Biochemist: The target is a nuclear transport factor 2 family protein from a Myxococcales bacterium: MPHDSSDLTALLDRVEALEAIEAIKRLKARYWYSCDQKDVEAVRACFADGVVEIDYDGPASTLQHRDELYDVFQELGCKPNIVEVHHGSAPQIERVDETHGTGVWGLVYDLIDTERKTMHRVGGYYHDRYERIDGAWKIRATRFRVVSVVALRYESEGDVKLLLAGNALPAPRQGD

The starting binder is a nanobody, with residues numbered sequentially: EVQLVESGGGLVQAGGSLRLSCVASGITLDSPFLAWYRQPPGNERDWVATILHVFRLYADSVKGRFTVSRDNAKNTLYLQMNSLEPEDTATYYCWDEAYDIWGQGTLVTVSS

In silico complex, binder last:
Amino acid sequence: MPHDSSDLTALLDRVEALEAIEAIKRLKARYWYSCDQKDVEAVRACFADGVVEIDYDGPASTLQHRDELYDVFQELGCKPNIVEVHHGSAPQIERVDETHGTGVWGLVYDLIDTERKTMHRVGGYYHDRYERIDGAWKIRATRFRVVSVVALRYESEGDVKLLLAGNALPAPRQGD
Amino acid sequence: EVQLVESGGGLVQAGGSLRLSCVASGITLDSPFLAWYRQPPGNERDWVATILHVFRLYADSVKGRFTVSRDNAKNTLYLQMNSLEPEDTATYYCWDEAYDIWGQGTLVTVSS
């Protein structure tokens, strides 16, 4: 009977690993959905308490607390003229141990400003670290790197002006 | 009248620091896309740094040395430049994408 007990333990560990991966996927999806819904408290709750690392393309952008991110979202993301949708895809999620995980995600991100009549599409990748704290998975670190940007102005029906496009940030078009 | 006015440029020795400011009048600098560009003498305008909503993006040549930020209460965009190198010599411009307007620029000269 020792093999039966050992086999059951190994199976349970495999199930728990798969459950952890699924919980991490739901966490990231909830983060994006909360951003899109302008639910700043729900966004904040996706992050671990205390010190977090948020790296949006360089060491100078690292935040020390999730509350710094809360202030940014409150100021910029909560305006009704700012409409955003995060399309996450192609997750590569690994449970490192019972309380740690990592993830790589593709992102296509649309940002529409309905007052200025602009649209940005940003493509890139997240590299995240996750921790399980008090039975819940949280984001401990998130790093995003832009691969592509397209920006348009859509002043009127059928009239679309390309403002910029390229591998990160090409020079903008000179004035007309 | 809508204007962007850059300031804070000057002559600095290599390894030094400068803080550039871009103050808007006639509009509010609350666009989700604000950027710094630079034009080295005799060259085209190059991208330096961007605030895009929550993202802060930097050209590879300035990563770790430059920091972009904004202060909405002062209607001002900033560029903190540290560990300056002679190749950073340029006229620096701010740009508000939503209005497609540029400032007149502020000259930064880094001597060796």

Structural biologist: All structures and binding outcomes here are computer predictions, not measurements.

Biochemist: Say we engineer Phe33→Leu into the binder's CDR1, where the phenylalanine lies against target His120, Leu164 and Leu169. Predicted gain, loss, or no real change?

Structural biologist: A gain, so this becomes the running best. Leucine keeps only the His120 contact. A smaller side chain may let the loop settle better, but the contacts alone don't explain it.

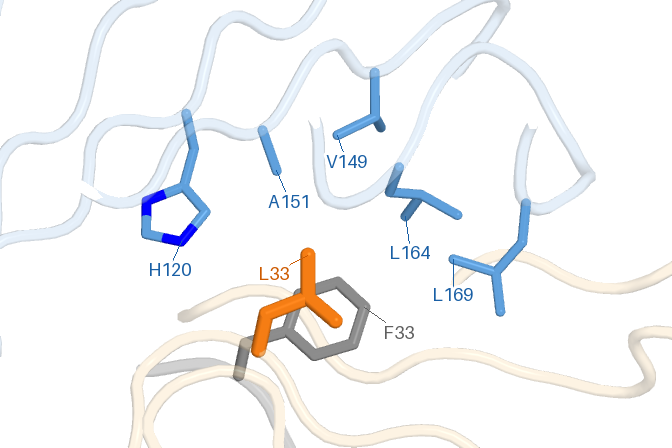
Binder Phe33→Leu near target His120, Leu164 and Leu169, with the old side chain gray, the new one orange and target residues blue. Here and below, any dashes link polar atoms that lie close in one sampled model; the text counts only contacts that most of the models share.

Biochemist: Next is Leu33→Ser + Leu52→Phe + Glu97→Arg. Both leucines touch target His120, and Leu52 in CDR2 also reaches Val122 and Val149. Glu97 in CDR3 hydrogen-bonds to His120 and, through the backbone, Arg153. Better or worse predicted binder?

Structural biologist: Worse, so we discard it. No reliable bound arrangement emerges. Lost hydrophobic surface, added bulk and a reversed charge around His120 could each contribute.

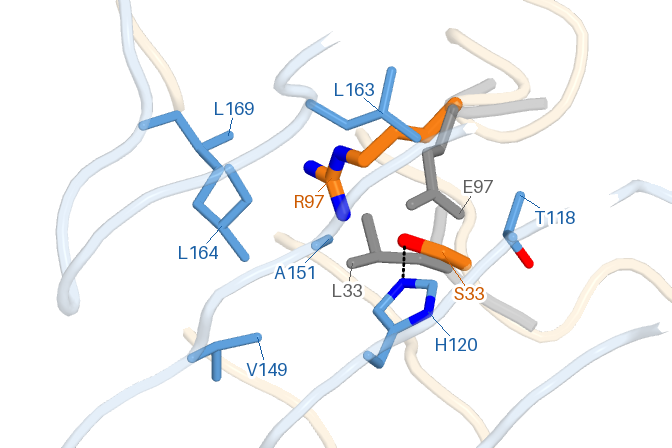
Glu97→Arg and Leu33→Ser near target Thr118, His120 and Leu163.

Biochemist: Suppose we swap in Leu33→Asn + Leu52→Glu, replacing the same two leucines beside target His120. Is that an expected upgrade?

Structural biologist: No, a large downgrade, and the binder's placement becomes uncertain. Polar groups probably pay to shed water against the target's valines without finding good partners, though this step can't apportion the blame.

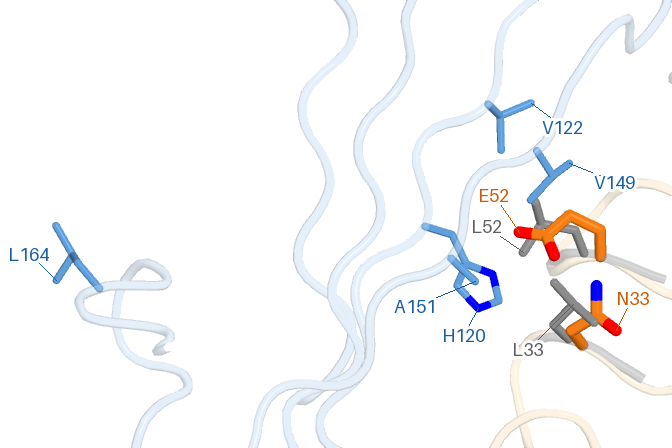
Leu52→Glu and Leu33→Asn near target His120, Val122 and Val149.

Biochemist: In CDR2, Phe55 rests on target Tyr109, Phe144 and Val146, while Arg56 grazes Tyr56, Asp57 and Val146. Does Phe55→Val + Arg56→Lys strengthen or weaken the modelled complex?

Structural biologist: Neither, and the running best stays. Valine meets target Tyr56 and Phe144, while lysine lies against Asp57 and forms a backbone hydrogen bond with it. This aromatic patch seems to accept a smaller hydrophobic group, at least in this pairing.

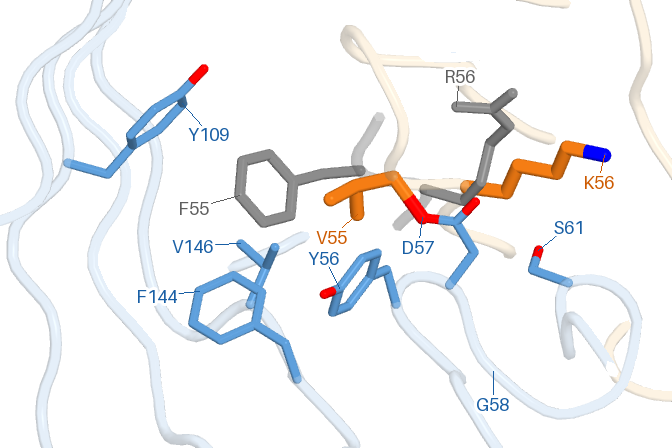
Phe55→Val and Arg56→Lys near target Tyr56, Asp57, Tyr109 and Phe144.

Biochemist: Is Ser31→Asp + Pro32→Val + Leu52→Arg a predicted improvement? In CDR1, Ser31 brushes target Arg116 and Pro32 sits against Leu111, Asp113 and His120. Leu52 covers Val122 and Val149.

Structural biologist: No, a large regression, with no dependable docking. I suspect the charge at 52, since arginine suits a hydrophobic patch no better than glutamate, but the other substitutions may contribute.

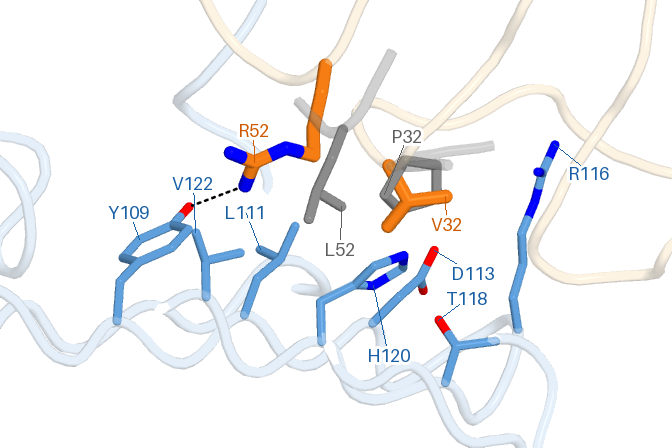
Pro32→Val and Leu52→Arg near target Leu111, His120 and Val122.

Biochemist: Should Tyr58→Asp + Asp100→Ser go into affinity maturation? Tyr58 in CDR2 leans on target Asp57, and Asp100 in CDR3 forms a salt bridge with Lys161.

Structural biologist: Optional; predicted binding seems unaffected, so we leave them out. The new aspartate hardly reaches target Asp57, and serine only skims Arg153. The lost salt bridge may be worth little because water competes for such charges.

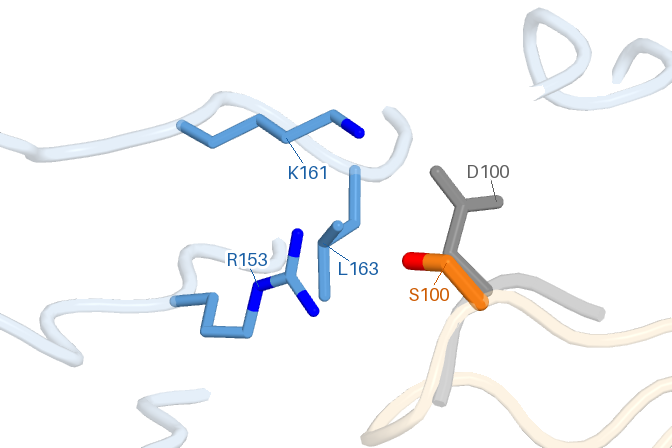
Asp100→Ser near target Arg153, Lys161 and Leu163.

Biochemist: Say we introduce Arg56→Asp alone, reversing a charge that only glances off target Tyr56, Asp57 and Val146. Computed gain, loss, or no real change?

Structural biologist: No real change, and it isn't kept. Aspartate settles against target Gly58. Tolerating either charge near the acidic Asp57 suggests that this binder position is largely exposed to solvent.

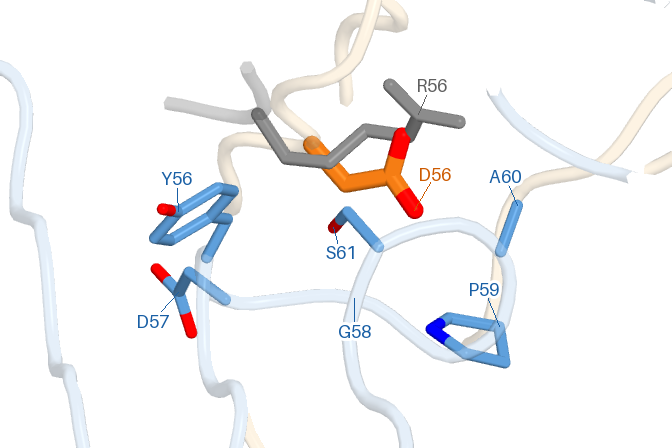
Arg56→Asp near target Tyr56, Asp57 and Gly58.

Biochemist: Would Leu52→Glu + Asp100→Ile make a better or worse predicted binder? It replaces the leucine on target His120, Val122 and Val149, and the aspartate paired with Lys161.

Structural biologist: Far worse, with no trustworthy binding geometry. Giving up that salt bridge is tolerated in the serine variant, whereas both Glu52 variants fall sharply. That points toward burying a charge at 52, although isoleucine isn't tested separately.

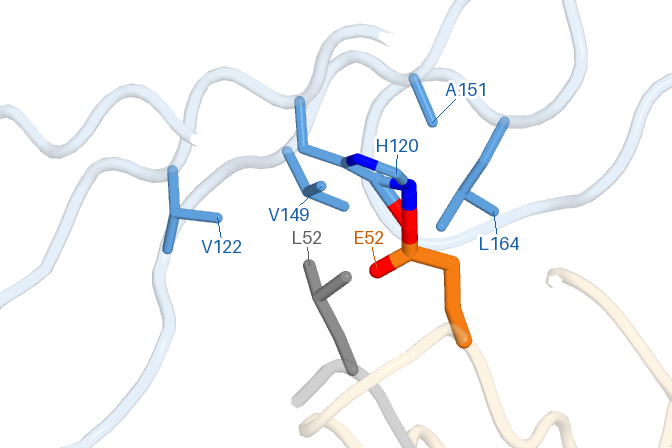
Leu52→Glu near target His120, Val122 and Val149.

Biochemist: Suppose we try Pro32→Arg + Val54→Leu. The proline touches target Leu111, Asp113 and His120, and the CDR2 valine touches Tyr56 and Leu76. An expected upgrade?

Structural biologist: No, more of a wash, so nothing carries forward. The binder shifts. Arginine lies along target Ile82 and Leu111 and hydrogen-bonds to the Leu76 backbone, while leucine adds Val72. Binder Glu97 loses target Leu163, so gains and losses may cancel.

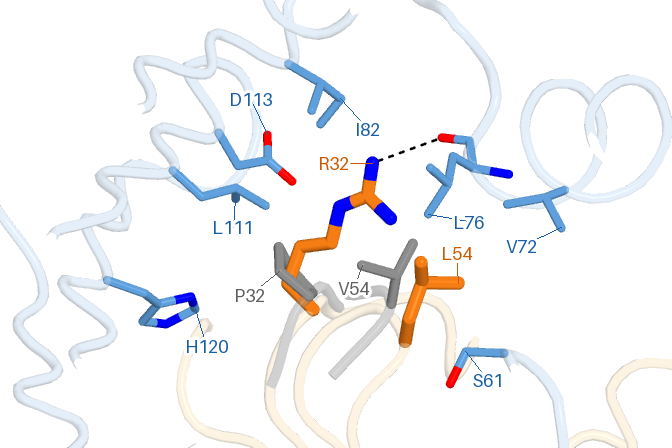
Pro32→Arg and Val54→Leu near target Val72, Leu76, Ile82 and Leu111.

Biochemist: Does Pro32→His + Ala98→Leu strengthen or weaken the modelled complex? Besides that proline by target Leu111, it replaces a CDR3 alanine that contacts Arg116 and has a backbone hydrogen bond with Arg153.

Structural biologist: It weakens it, and no convincing complex forms. Position 32 can take something as large as arginine, so crowding at 98 is plausible, but histidine's rigid ring could also fit poorly.

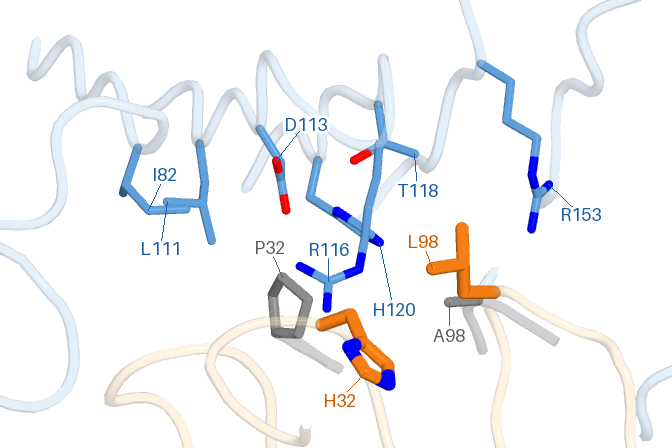
Pro32→His and Ala98→Leu near target Leu111, Arg116 and Arg153.

Biochemist: Is Arg56→Lys by itself a predicted improvement, starting from arginine's light touch on target Tyr56, Asp57 and Val146?

Structural biologist: No, neither better nor worse, and the running best holds. Lysine forms a salt bridge with target Asp57, and binder Asp100 gains one with Arg173. As with aspartate, charge at 56 seems to matter little, even when it finds a partner.

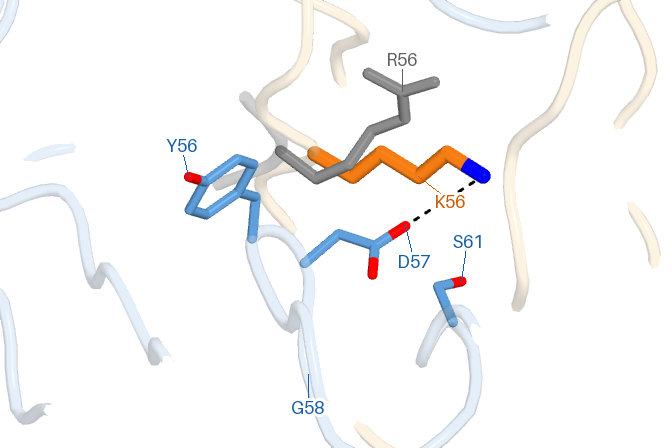
Arg56→Lys near target Tyr56, Asp57 and Gly58.

Biochemist: Should Ser31→Ala + Pro32→Thr + Leu33→Val go into affinity maturation? Ser31 just reaches target Arg116, Pro32 meets Leu111, Asp113 and His120, and Leu33 meets His120.

Structural biologist: Optional; computed binding is about level, and we pass over them. Valine keeps target His120, but alanine and threonine make no lasting contact, and binder Glu97 loses its backbone bond with Arg153. Proline's contacts apparently contribute little.

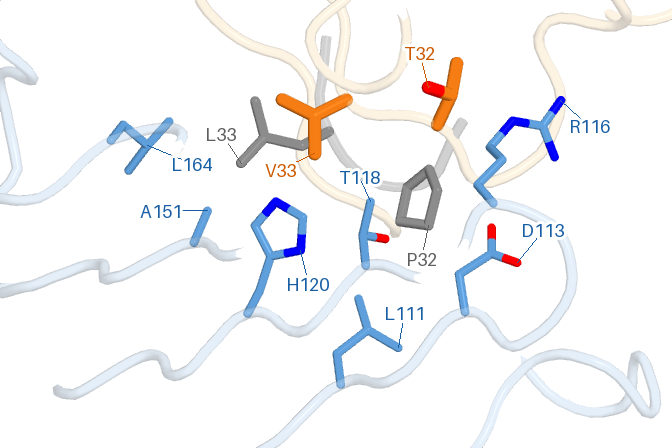
Pro32→Thr and Leu33→Val near target Leu111, Asp113 and His120.

Biochemist: Say we engineer Pro32→Leu + His53→Phe + Tyr99→Ile. The proline is again beside target Leu111. His53 in CDR2 touches Leu76 and Leu111 and hydrogen-bonds to Glu84, while Tyr99 in CDR3 skims Arg116 and Arg153. Predicted gain, loss, or no real change?

Structural biologist: A large gain, and all three enter the running best. Leucine keeps proline's partners and adds target Ile82. Phenylalanine gives up the hydrogen bond but lies against Leu76, Gly77, Glu84 and Leu111, while isoleucine scarcely touches Arg153. Fuller hydrophobic coverage around Leu111 is the likely reason, though no substitution is isolated.

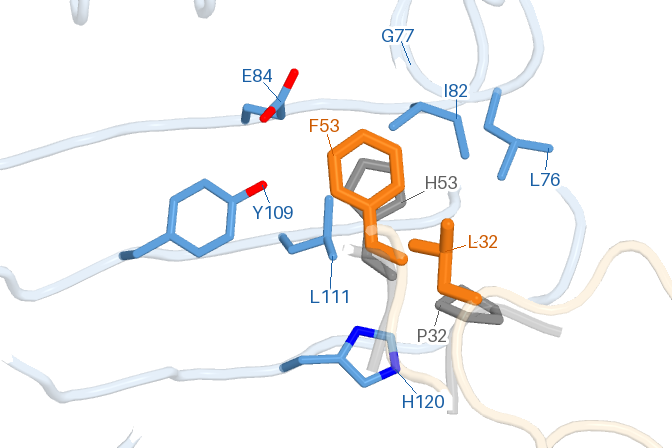
His53→Phe and Pro32→Leu near target Leu76, Ile82, Glu84 and Leu111.

Biochemist: Would Leu32→Ile + Thr50→Tyr give a better or worse predicted binder? Leu32 contacts target Ile82, Leu111, Asp113 and His120, while Thr50 in CDR2 has no consistent partner.

Structural biologist: Far better, so both are carried forward. Isoleucine keeps the same neighbours. Tyrosine reaches a target loop, lying on Asn167 and Leu169 and hydrogen-bonding to the Asn167 backbone. Binder framework residues Tyr37 and Arg45 gain Leu169 and Pro172, respectively, though Leu33 loses His120. Tyrosine's long ring and hydroxyl offer a plausible explanation, but isoleucine may share the credit.

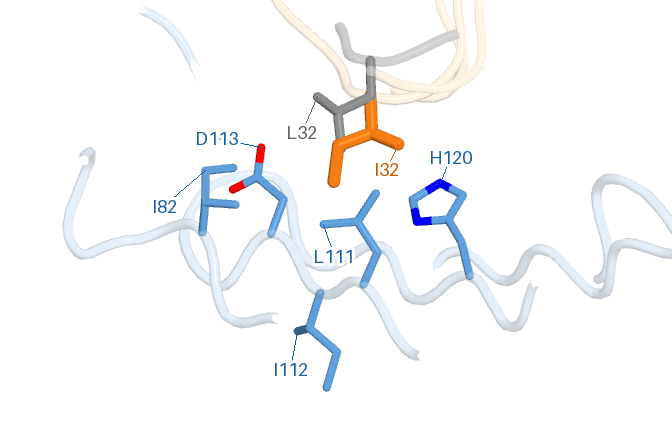
Leu32→Ile near target Ile82, Leu111, Asp113 and His120.

Biochemist: Suppose we swap in Ile32→Gln + Leu52→Val. Ile32 has those same target neighbours, and Leu52 still covers His120, Val122 and Val149. Is an upgrade expected?

Structural biologist: No, a large downgrade, so the running best stands. Glutamine loses target Asp113, while valine keeps leucine's partners. Binder Tyr50 also loses its hydrogen bond to Asn167, and Asp30 its salt bridge with Lys79. A polar amide and a shorter side chain may fit less snugly, loosening contacts further away.

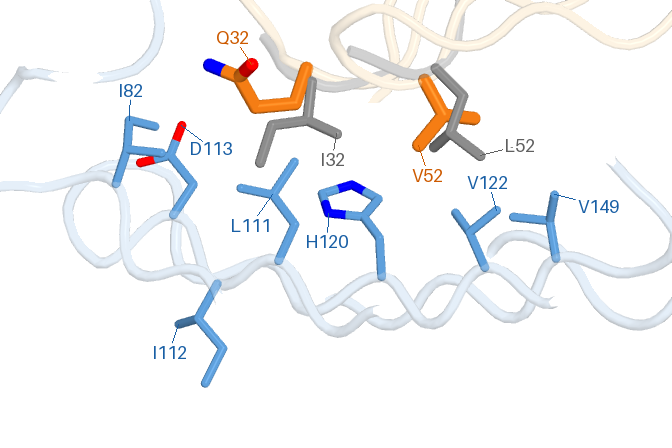
Ile32→Gln and Leu52→Val near target Ile82, Leu111, His120 and Val122.

Biochemist: Asp96 in CDR3 makes no persistent target contact. Does Asp96→Ile strengthen or weaken the modelled complex?

Structural biologist: It weakens it greatly and is dropped. Isoleucine makes no steady contact either, yet the binder shifts: its Ile32 leaves target Ile82 and Leu111, and its Ser31 loses a hydrogen bond to Arg116. The effect looks indirect, perhaps because aspartate supports the binder's loop conformation.

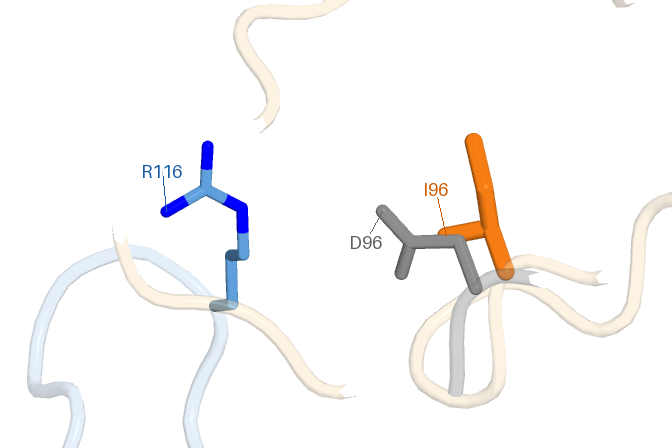
Asp96→Ile with target Arg116.

Biochemist: Which design comes out best overall?

Structural biologist: The one carrying Pro32→Ile + Phe33→Leu + Thr50→Tyr + His53→Phe + Tyr99→Ile. It has a confidently modelled interface and is predicted to bind far better than the start.

Its sequence is: EVQLVESGGGLVQAGGSLRLSCVASGITLDSILLAWYRQPPGNERDWVAYILFVFRLYADSVKGRFTVSRDNAKNTLYLQMNSLEPEDTATYYCWDEAIDIWGQGTLVTVSS

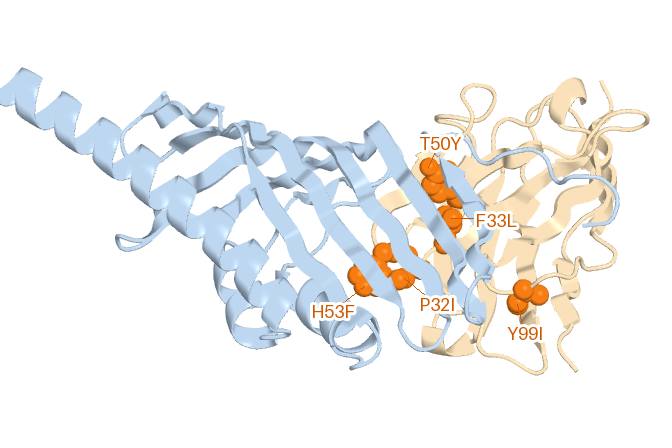
The whole final complex, with the target pale blue, the binder pale orange and side chains that differ from the start as orange spheres.

Biochemist: So what does this target want from a binder?

Structural biologist: The predictions favor hydrophobic coverage of its strands and adjoining helix: isoleucine or leucine at binder position 32 against target Ile82 and Leu111, phenylalanine at 53 against Leu76 and Leu111, and leucine at 52 against His120, Val122 and Val149. Position 55 offers a hydrophobic side chain to target Phe144, and leucine is preferred to phenylalanine at 33.

They also favor engaging the target's loop from Asn167 to Pro172, using binder Tyr50 alongside framework Tyr37, Trp47 and Trp102. Among polar contacts, binder Asp30 pairs with target Lys79 and Arg116, and binder Glu97 hydrogen-bonds to Thr118 and His120. Charge at binder position 56 brings no predicted benefit, and 58 and 100 seem to tolerate some change.

The predictions argue against replacing Leu52, especially with a charged residue, though it only ever changes alongside other positions. They also warn against isoleucine in place of Asp96, a residue that appears to matter without any steady contact with the target.